The target, a YdhG-like domain-containing protein: MTNRSAEVDAFMAALDHPRAALVQQIRLAILTAEPKVTERIKWNAPSFCRDGVDRVTFNLRPADRVHLIFHRGSTARQDPAPFHFEDSTGLLVKITEERGQVTFFDADAVRAGKASLLALVHAWIRA

The starting antibody Fv: VH: EVQLVQSGAEVKKPGESLKISCKGSGYTFIKRLIGWVRQMPGKGLEWMGMINPAISKTIYSEKFKVQVTISADKSISTAYLQWSSLKASDTAMYYCARPKQQGFSALDYWGQGTLVTVSS VL: DIVMTQTPLSLSVTPGQPASISCRSSQSVEYDEGDYVLHWYLQKPGQSPQLLIYEASKRASGVPDRFSGSGSGTDFTLKISRVEAEDVGVYYCMQTDEETLTFGQGTKVEIK

Computed backbone of the complex, before any changes:
Amino acid sequence: MTNRSAEVDAFMAALDHPRAALVQQIRLAILTAEPKVTERIKWNAPSFCRDGVDRVTFNLRPADRVHLIFHRGSTARQDPAPFHFEDSTGLLVKITEERGQVTFFDADAVRAGKASLLALVHAWIRA
Amino acid sequence: EVQLVQSGAEVKKPGESLKISCKGSGYTFIKRLIGWVRQMPGKGLEWMGMINPAISKTIYSEKFKVQVTISADKSISTAYLQWSSLKASDTAMYYCARPKQQGFSALDYWGQGTLVTVSS
Amino acid sequence: DIVMTQTPLSLSVTPGQPASISCRSSQSVEYDEGDYVLHWYLQKPGQSPQLLIYEASKRASGVPDRFSGSGSGTDFTLKISRVEAEDVGVYYCMQTDEETLTFGQGTKVEIK
């Protein structure tokens, strides 16, 4: 797949996180579902970019879960409008109007929630 | 016990090169970032940059990204801070520090500091 | 860039009295729900910085319970309930929300 990064591959190969296999599974699912998404290492974790802006980034600090941060990066707009996003999946827990999180504690949760996660990512990065 | 042990104090002249080191022990070196922090005499703390030793990826503070090189040798669990040409304004204490967790987090372990004196 | 502004920059405190240090960030330091990437350090004279409080309110290992942190959003406070002689030094707040780490200017705490 053309949107897969060698840098992120090397990061994943060195990762010793209890949920590393699930992180990799979700990473590859997102890259497959969104061919125009690029990836890089941001905040010492895999991060998914749309149009050069980080939009979804893993948080690897908690060891007992797979944790994803949905955000709008640090790009300032010259004429910013209020941001709204309605989550139709039920997965997104809002932190602020422009940041949210998704949590999966184990493989069963990932299996049950992966389709919803991909739908959420699709809608989020286009918002 | 996690320890970060830095190389000894340096007295240099302007224009000389310098590479100082920070050796990590008591943990798996490639599982954590290592950062560098400058403290000029009588001044506060300034973050300079951070390296992921597993992939040799460095994130620099904008202020420092053309002034220094941060690197690591994972085979000996050591991070480095390097100048190609020192200036008198580089006189400072330099600390290495490690995040508390595998991800982005507070710096919970600090080296003892390396005093660099650059006199003209 | 996130700017961290501490007040006051200097404190002179009678032993046994409380002290309070404020840190304001130029933008929110809430990384995710309940995860404040705001931390407090003490640098005692002649020593390396040491972590006191992480994630706004969590005490680091070995830190006495007279130290407490609070706050949210952009406004954070470090409190020392009863200042002791060993508490002298410079206190810094620091954020880790972005790929930059930013320290406040420091607050020097002295006895008397």
């Amino acid at each position: 797949m053309t949107n897969r990064s060698a840098e992120v591959d090397a990061f994943m190969a060195a990762l010793d996180h209890p949920r590393a296999a699930l992180v990799q599974q979700i990473r590859l699912a997102i890259l497959t579902a969104e061919p125009k998404v690029t990836e890089r290492i941001k905040w010492n974790a895999p991060s998914f970019c749309r149009d050069g802006v980080d939009r979804v980034t893993f948080n690897l600090r908690p060891a007992d879960r797979v944790h994803l941060i949905f955000h709008r990066g640090s790009t300032a707009r010259q004429d910013p409008a209020p941001f709204h996003f309605e989550d139709s999946t039920g997965l997104l827990v809002k932190i602020t109007e422009e940041r949210g999180q998704v949590t999966f504690f184990d493989a069963d949760a990932v299996r049950a929630g992966k389709a919803s996660l991909l739908a959420l990512v699709h809608a989020w990065i286009r918002a | 016990e996690v320890q970060l042990v830095q190389s000894g104090a340096e007295v240099k002249k302007p224009g000389e090169s310098l590479k100082i080191s920070c050796k990590g022990s008591g943990y798996t070196f490639i599982k954590r970032l290592i950062g560098w922090v400058r403290q000029m005499p009588g001044k506060g703390l300034e973050w300079m940059g951070m390296i992921n030793p597993a992939i040799s990826k460095t994130i620099y503070s904008e202020k420092f990204k053309v002034q220094v090189t941060i690197s690591a040798d994972k085979s000996i669990s050591t991070a480095y801070l390097q100048w190609s040409s020192l200036k008198a304004s580089d006189t400072a204490m330099y600390y290495c520090a490690r995040p508390k967790q595998q991800g982005f987090s507070a710096l919970d372990y600090w080296g003892q500091g390396t005093l660099v004196t650059v006199s003209s | 860039d996130i700017v961290m502004t501490q007040t006051p920059l200097s404190l002179s405190v009678t032993p046994g009295q409380p002290a309070s240090i404020s840190c304001r960030s130029s933008q929110s330091v809430e990384y995710d729900e309940g995860d404040y990437v705001l931390h407090w350090y003490l640098q005692k004279p002649g020593q390396s910085p040491q972590l006191l409080i992480y994630e706004a309110s969590k005490r680091a290992s070995g830190v006495p319970d007279r130290f407490s942190g609070s706050g949210s959003g952009t406004d954070f406070t470090l409190k020392i309930s009863r200042v002791e002689a060993e508490d002298v030094g410079v206190y810094y707040c620091m954020q880790t929300d972005e790929e930059t780490l930013t320290f406040g200017q420091g607050t020097k705490v002295e006895i008397k």

The site centres on target loop residues W43, N44 and N59 to R61. Around them lie a target helix bearing E7, A10, F11 and A14, the following loop with L15 and D16, and strand residues including I41, I95 and R99. Numbering is sequential along each chain. All structures are computer models, and their binding effects are predicted rather than measured.

## Design 1

Does heavy-chain A54N strengthen the antibody's hold on the target? No, predicted binding gets weaker. The CDR-H2 alanine only grazes target A14, and with asparagine the complex cannot be modelled reliably. A larger, polar group may fit poorly beside the helix. The starting antibody remains the working design.

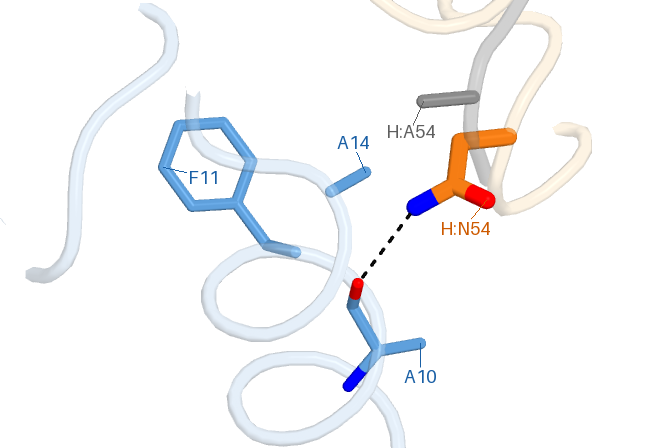
Heavy-chain A54N, with the old side chain gray, the new one orange and target A10, F11 and A14 blue. The close-ups each come from a single predicted structure, whose polar contacts are dashed; the discussion ignores those that don't recur across predictions.

## Design 2

Should heavy-chain K57V go into affinity maturation? No; it is predicted to undermine binding. This CDR-H2 lysine forms a salt bridge with target E7 and rests against target I41. Valine has neither its charge nor its reach, which may explain why no dependable binding arrangement emerges. Lysine stays.

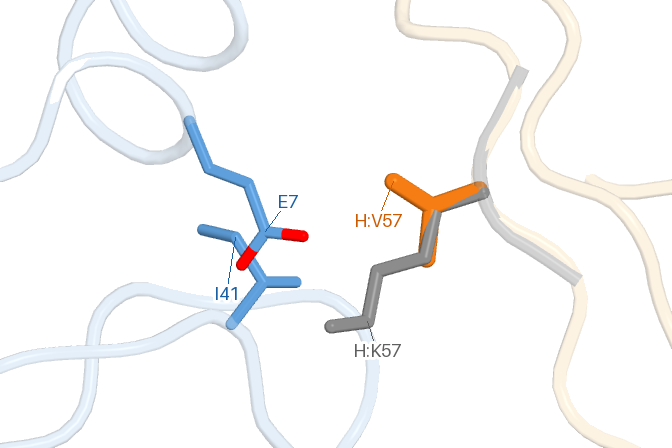
Heavy-chain K57V, overlaid on the earlier pose beside target E7 and I41.

## Design 3

Is there any binding benefit from heavy-chain Q102S? Neither benefit nor harm is predicted. Serine keeps this CDR-H3 position's backbone hydrogen bond to target N44 but gives up contact with target D16. Light-chain E99 also loses its salt bridge to target K42. Neither lost contact appears essential, and the working design is unchanged.

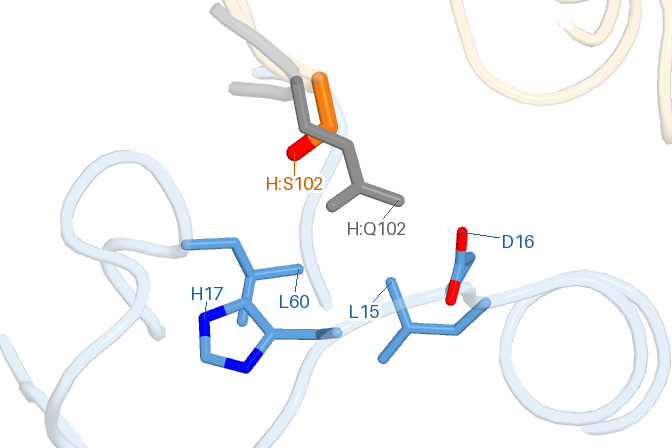
Heavy-chain Q102S near target L15, D16 and L60.

## Design 4

Does light-chain E55W tighten the antibody's grip? No, modelled binding weakens. The CDR-L2 glutamate just reaches target R61, while the tryptophan variant has no reliable placement. A bulky ring may suit the arginine's surroundings poorly, and the mutation is dropped.

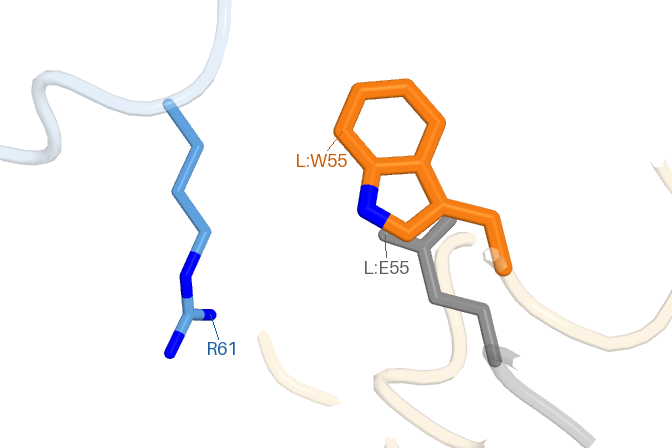
Light-chain E55W beside target R61.

## Design 5

Does heavy-chain Q102Y belong in the maturation round? Yes; it is predicted to boost binding. Glutamine's contact with target D16 and backbone hydrogen bond to target N44 give way to tyrosine lying against target F11 and L15. Covering these hydrophobic residues plausibly outweighs the losses, which include light-chain D32's contact with target H67. This becomes the working design.

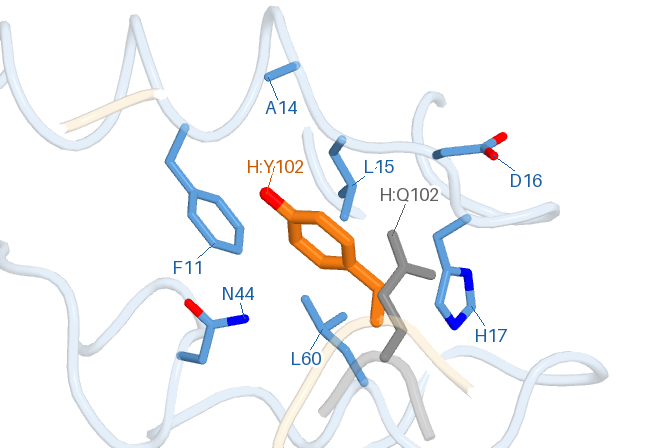
Heavy-chain Q102Y among target F11, L15, D16 and N44.

## Design 6

Is anything gained from heavy-chain Y102M? Nothing; it is a large predicted liability. Tyrosine meets target F11 and L15, whereas methionine yields no trustworthy model of the complex. Hydrophobicity alone seems insufficient, perhaps because a flexible side chain is costly to fix in place. Methionine is set aside.

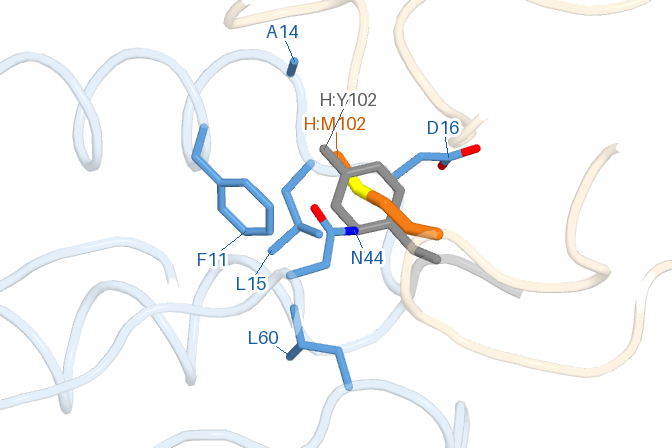
Heavy-chain Y102M, overlaid on the earlier pose near target F11, L15 and L60.

## Design 7

Does heavy-chain Y102V strengthen the hold on the target? Yes, computed binding improves. Valine gives up target F11, keeps target L15, adds target L60 and restores the backbone hydrogen bond to target N44. A compact, branched side chain may fill this nonpolar patch while letting the backbone sit favorably. Valine enters the working design.

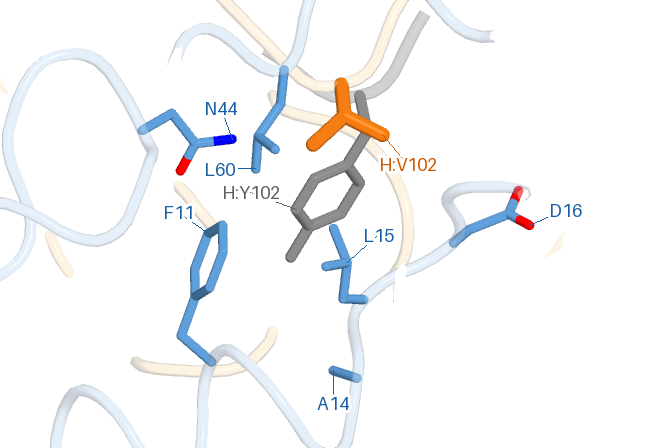
Heavy-chain Y102V among target F11, L15, N44 and L60.

## Design 8

Should light-chain V37D be taken into maturation? No; it is expected to weaken binding. In CDR-L1, valine's packing against target R61 becomes a salt bridge. Heavy-chain I55 gains contact with target E7, while light-chain Y31 loses target I69. The new charge pair may not repay the cost of stripping water from aspartate. Valine stays.

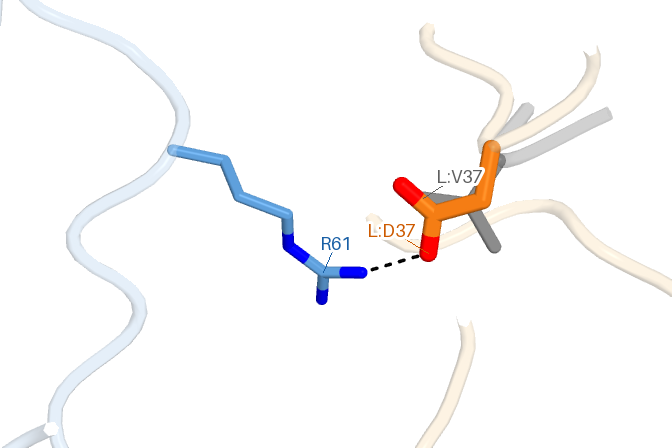
Light-chain V37D beside target R61.

## Design 9

Does light-chain E55N offer any benefit? The prediction shows no benefit and no harm. Neither residue touches the target consistently here. Since the charge seems dispensable, tryptophan's earlier penalty more likely reflects its bulk. The working design keeps glutamate.

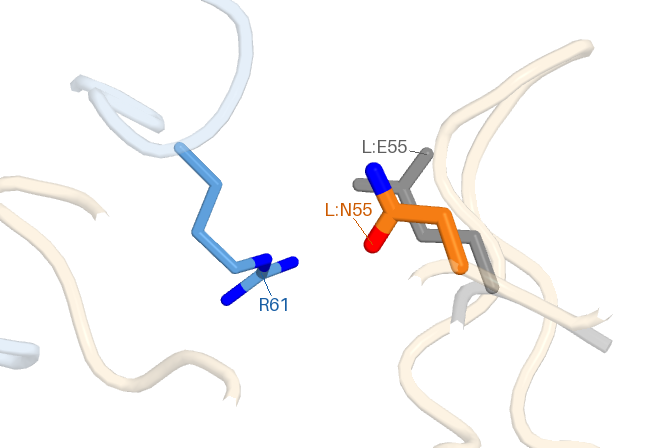
Light-chain E55N with target R61.

## Design 10

Do heavy-chain F104Y/light-chain E30D strengthen the antibody's grip? Yes, predicted binding is stronger. In CDR-H3, tyrosine lies against target W43 and N44 as phenylalanine does. In CDR-L1, the shorter aspartate loses a glancing contact with target I95.

Elsewhere, heavy-chain I55 gains contact with target E7, heavy-chain Q101 loses a hydrogen bond to the target R61 backbone, and light-chain D97 loses its salt bridge with target R99. These shifts do not explain the gain, and neither mutation can be credited alone. Both join the working design.

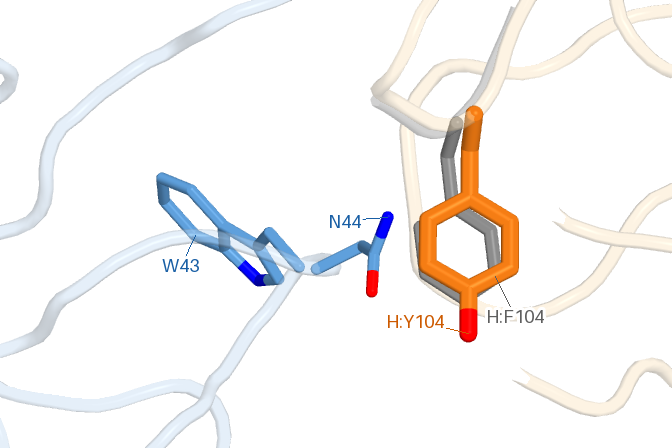
Heavy-chain F104Y beside target W43 and N44.

## Design 11

Should heavy-chain N52S/light-chain E99F go into maturation? No; together they sharply undermine predicted binding. The CDR-H2 asparagine hydrogen-bonds to target N44, and the CDR-L3 glutamate touches target W43 and hydrogen-bonds to its backbone. The variant cannot be placed with confidence. Serine may be too short, and phenylalanine's ring cannot replace that hydrogen bond, but their effects are not separated. Neither is kept.

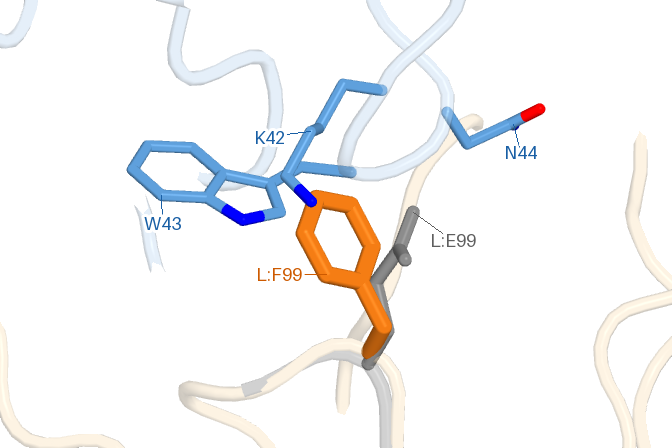
Light-chain E99F, overlaid on the earlier pose near target K42, W43 and N44.

## Design 12

Is there any benefit from light-chain V37D in the updated working design? None; it is a predicted liability again. Aspartate once more trades packing for a salt bridge with target R61. Heavy-chain Q101 and S105 lose contact with that arginine, and light-chain Y31 loses its hydrogen bond to target R99. Close packing seems worth more than another charge, and valine remains.

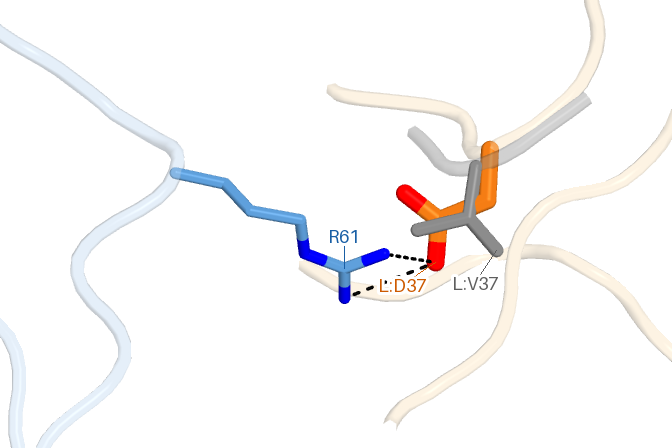
Light-chain V37D next to target R61.

## Design 13

Do heavy-chain L33S/V102K tighten the hold on the target? No, modelled binding becomes far weaker. The CDR-H1 leucine rests against target N44, and the valine against target L15 and L60; with both replaced, the binding arrangement is uncertain. Lost packing, a charge in a nonpolar patch, or both could be responsible. The pair is discarded.

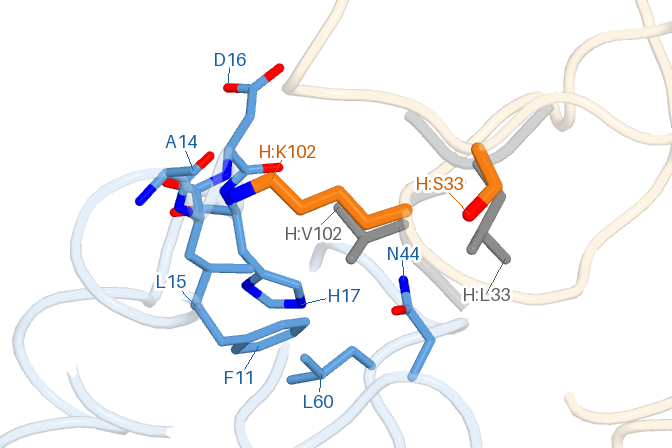
Heavy-chain L33S/V102K, overlaid on the earlier pose near target L15, N44 and L60.

## Design 14

Do heavy-chain I55V/light-chain G34W belong in the maturation round? No; predicted binding falls steeply. The CDR-H2 isoleucine spans target E7, A10, F11 and I41, whereas valine meets target A6 and E7. The CDR-L1 glycine only brushes target R65, while tryptophan lies against target W43 and I69. The antibody sits differently, perhaps displaced by the ring or loosened at the helix. Neither mutation is retained.

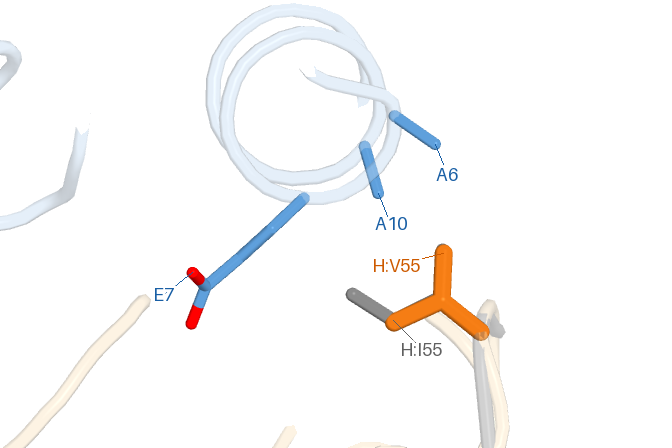
Heavy-chain I55V near target A6, E7 and A10, with the old antibody overlaid on the new pose.

## Design 15

Is anything gained by the heavy-chain reversion V102Y? No, it carries a predicted cost. Tyrosine keeps contact with target L15 and L60 but loses the backbone hydrogen bond to target N44, and heavy-chain Q101 and S105 lose target R61. The larger ring may nudge CDR-H3 out of position. Valine stays.

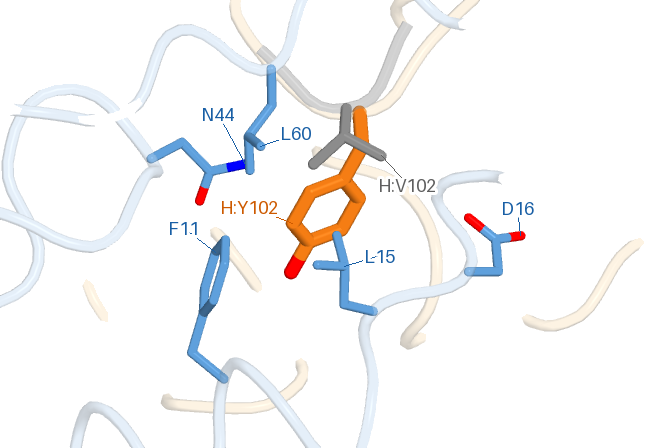
Heavy-chain V102Y among target L15, N44 and L60.

## Design 16

Does heavy-chain Q101D strengthen the antibody's hold? No, computed binding gets weaker. The CDR-H3 glutamine lies against target R61, which aspartate scarcely reaches despite its complementary charge. Length appears to matter more than charge here, and glutamine is retained.

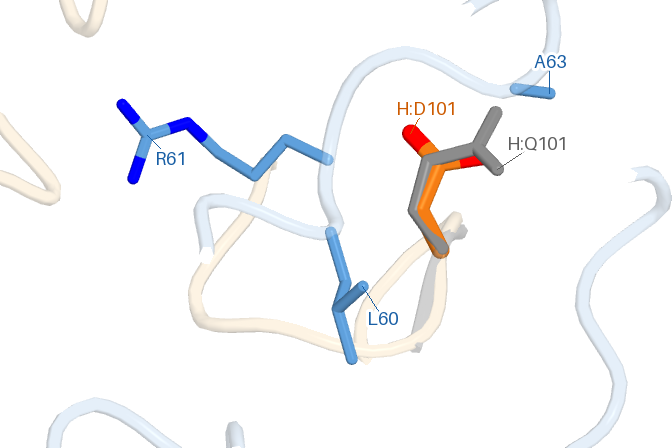
Heavy-chain Q101D near target L60, R61 and A63.

## The best design and what the predictions favor

The best design overall: VH: EVQLVQSGAEVKKPGESLKISCKGSGYTFIKRLIGWVRQMPGKGLEWMGMINPAISKTIYSEKFKVQVTISADKSISTAYLQWSSLKASDTAMYYCARPKQVGYSALDYWGQGTLVTVSS VL: DIVMTQTPLSLSVTPGQPASISCRSSQSVDYDEGDYVLHWYLQKPGQSPQLLIYEASKRASGVPDRFSGSGSGTDFTLKISRVEAEDVGVYYCMQTDEETLTFGQGTKVEIK

It carries heavy-chain Q102V/F104Y and light-chain E30D. Its interface is modelled with confidence, and its predicted binding is far better than the starting antibody's.

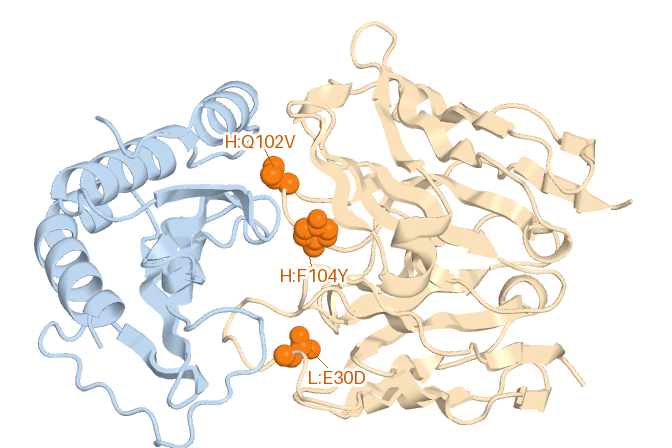
The final complex, with the target pale blue, the antibody pale orange and side chains that differ from the start as orange spheres.

The clearest preference is for compact, nonpolar valine at heavy-chain 102, touching target L15 and L60 while its backbone hydrogen-bonds to target N44. Around target W43 and N44, the favored design combines packing from heavy-chain L33 and aromatic Y104 with hydrogen bonds from heavy-chain N52 and light-chain E99, although these positions are changed only in paired mutations.

At the target helix, the predictions favor hydrophobic heavy-chain I55 and long, positive heavy-chain K57. Target R61 is best served by one salt bridge, from light-chain D35, with uncharged packing from light-chain V37 and heavy-chain Q101 and S105.

The predictions disfavor extra aspartates around that arginine, tryptophan at light-chain 55, asparagine at heavy-chain 54 and methionine at heavy-chain 102. On this surface, matching charge or hydrophobicity seems to help only when the side chain's shape also fits.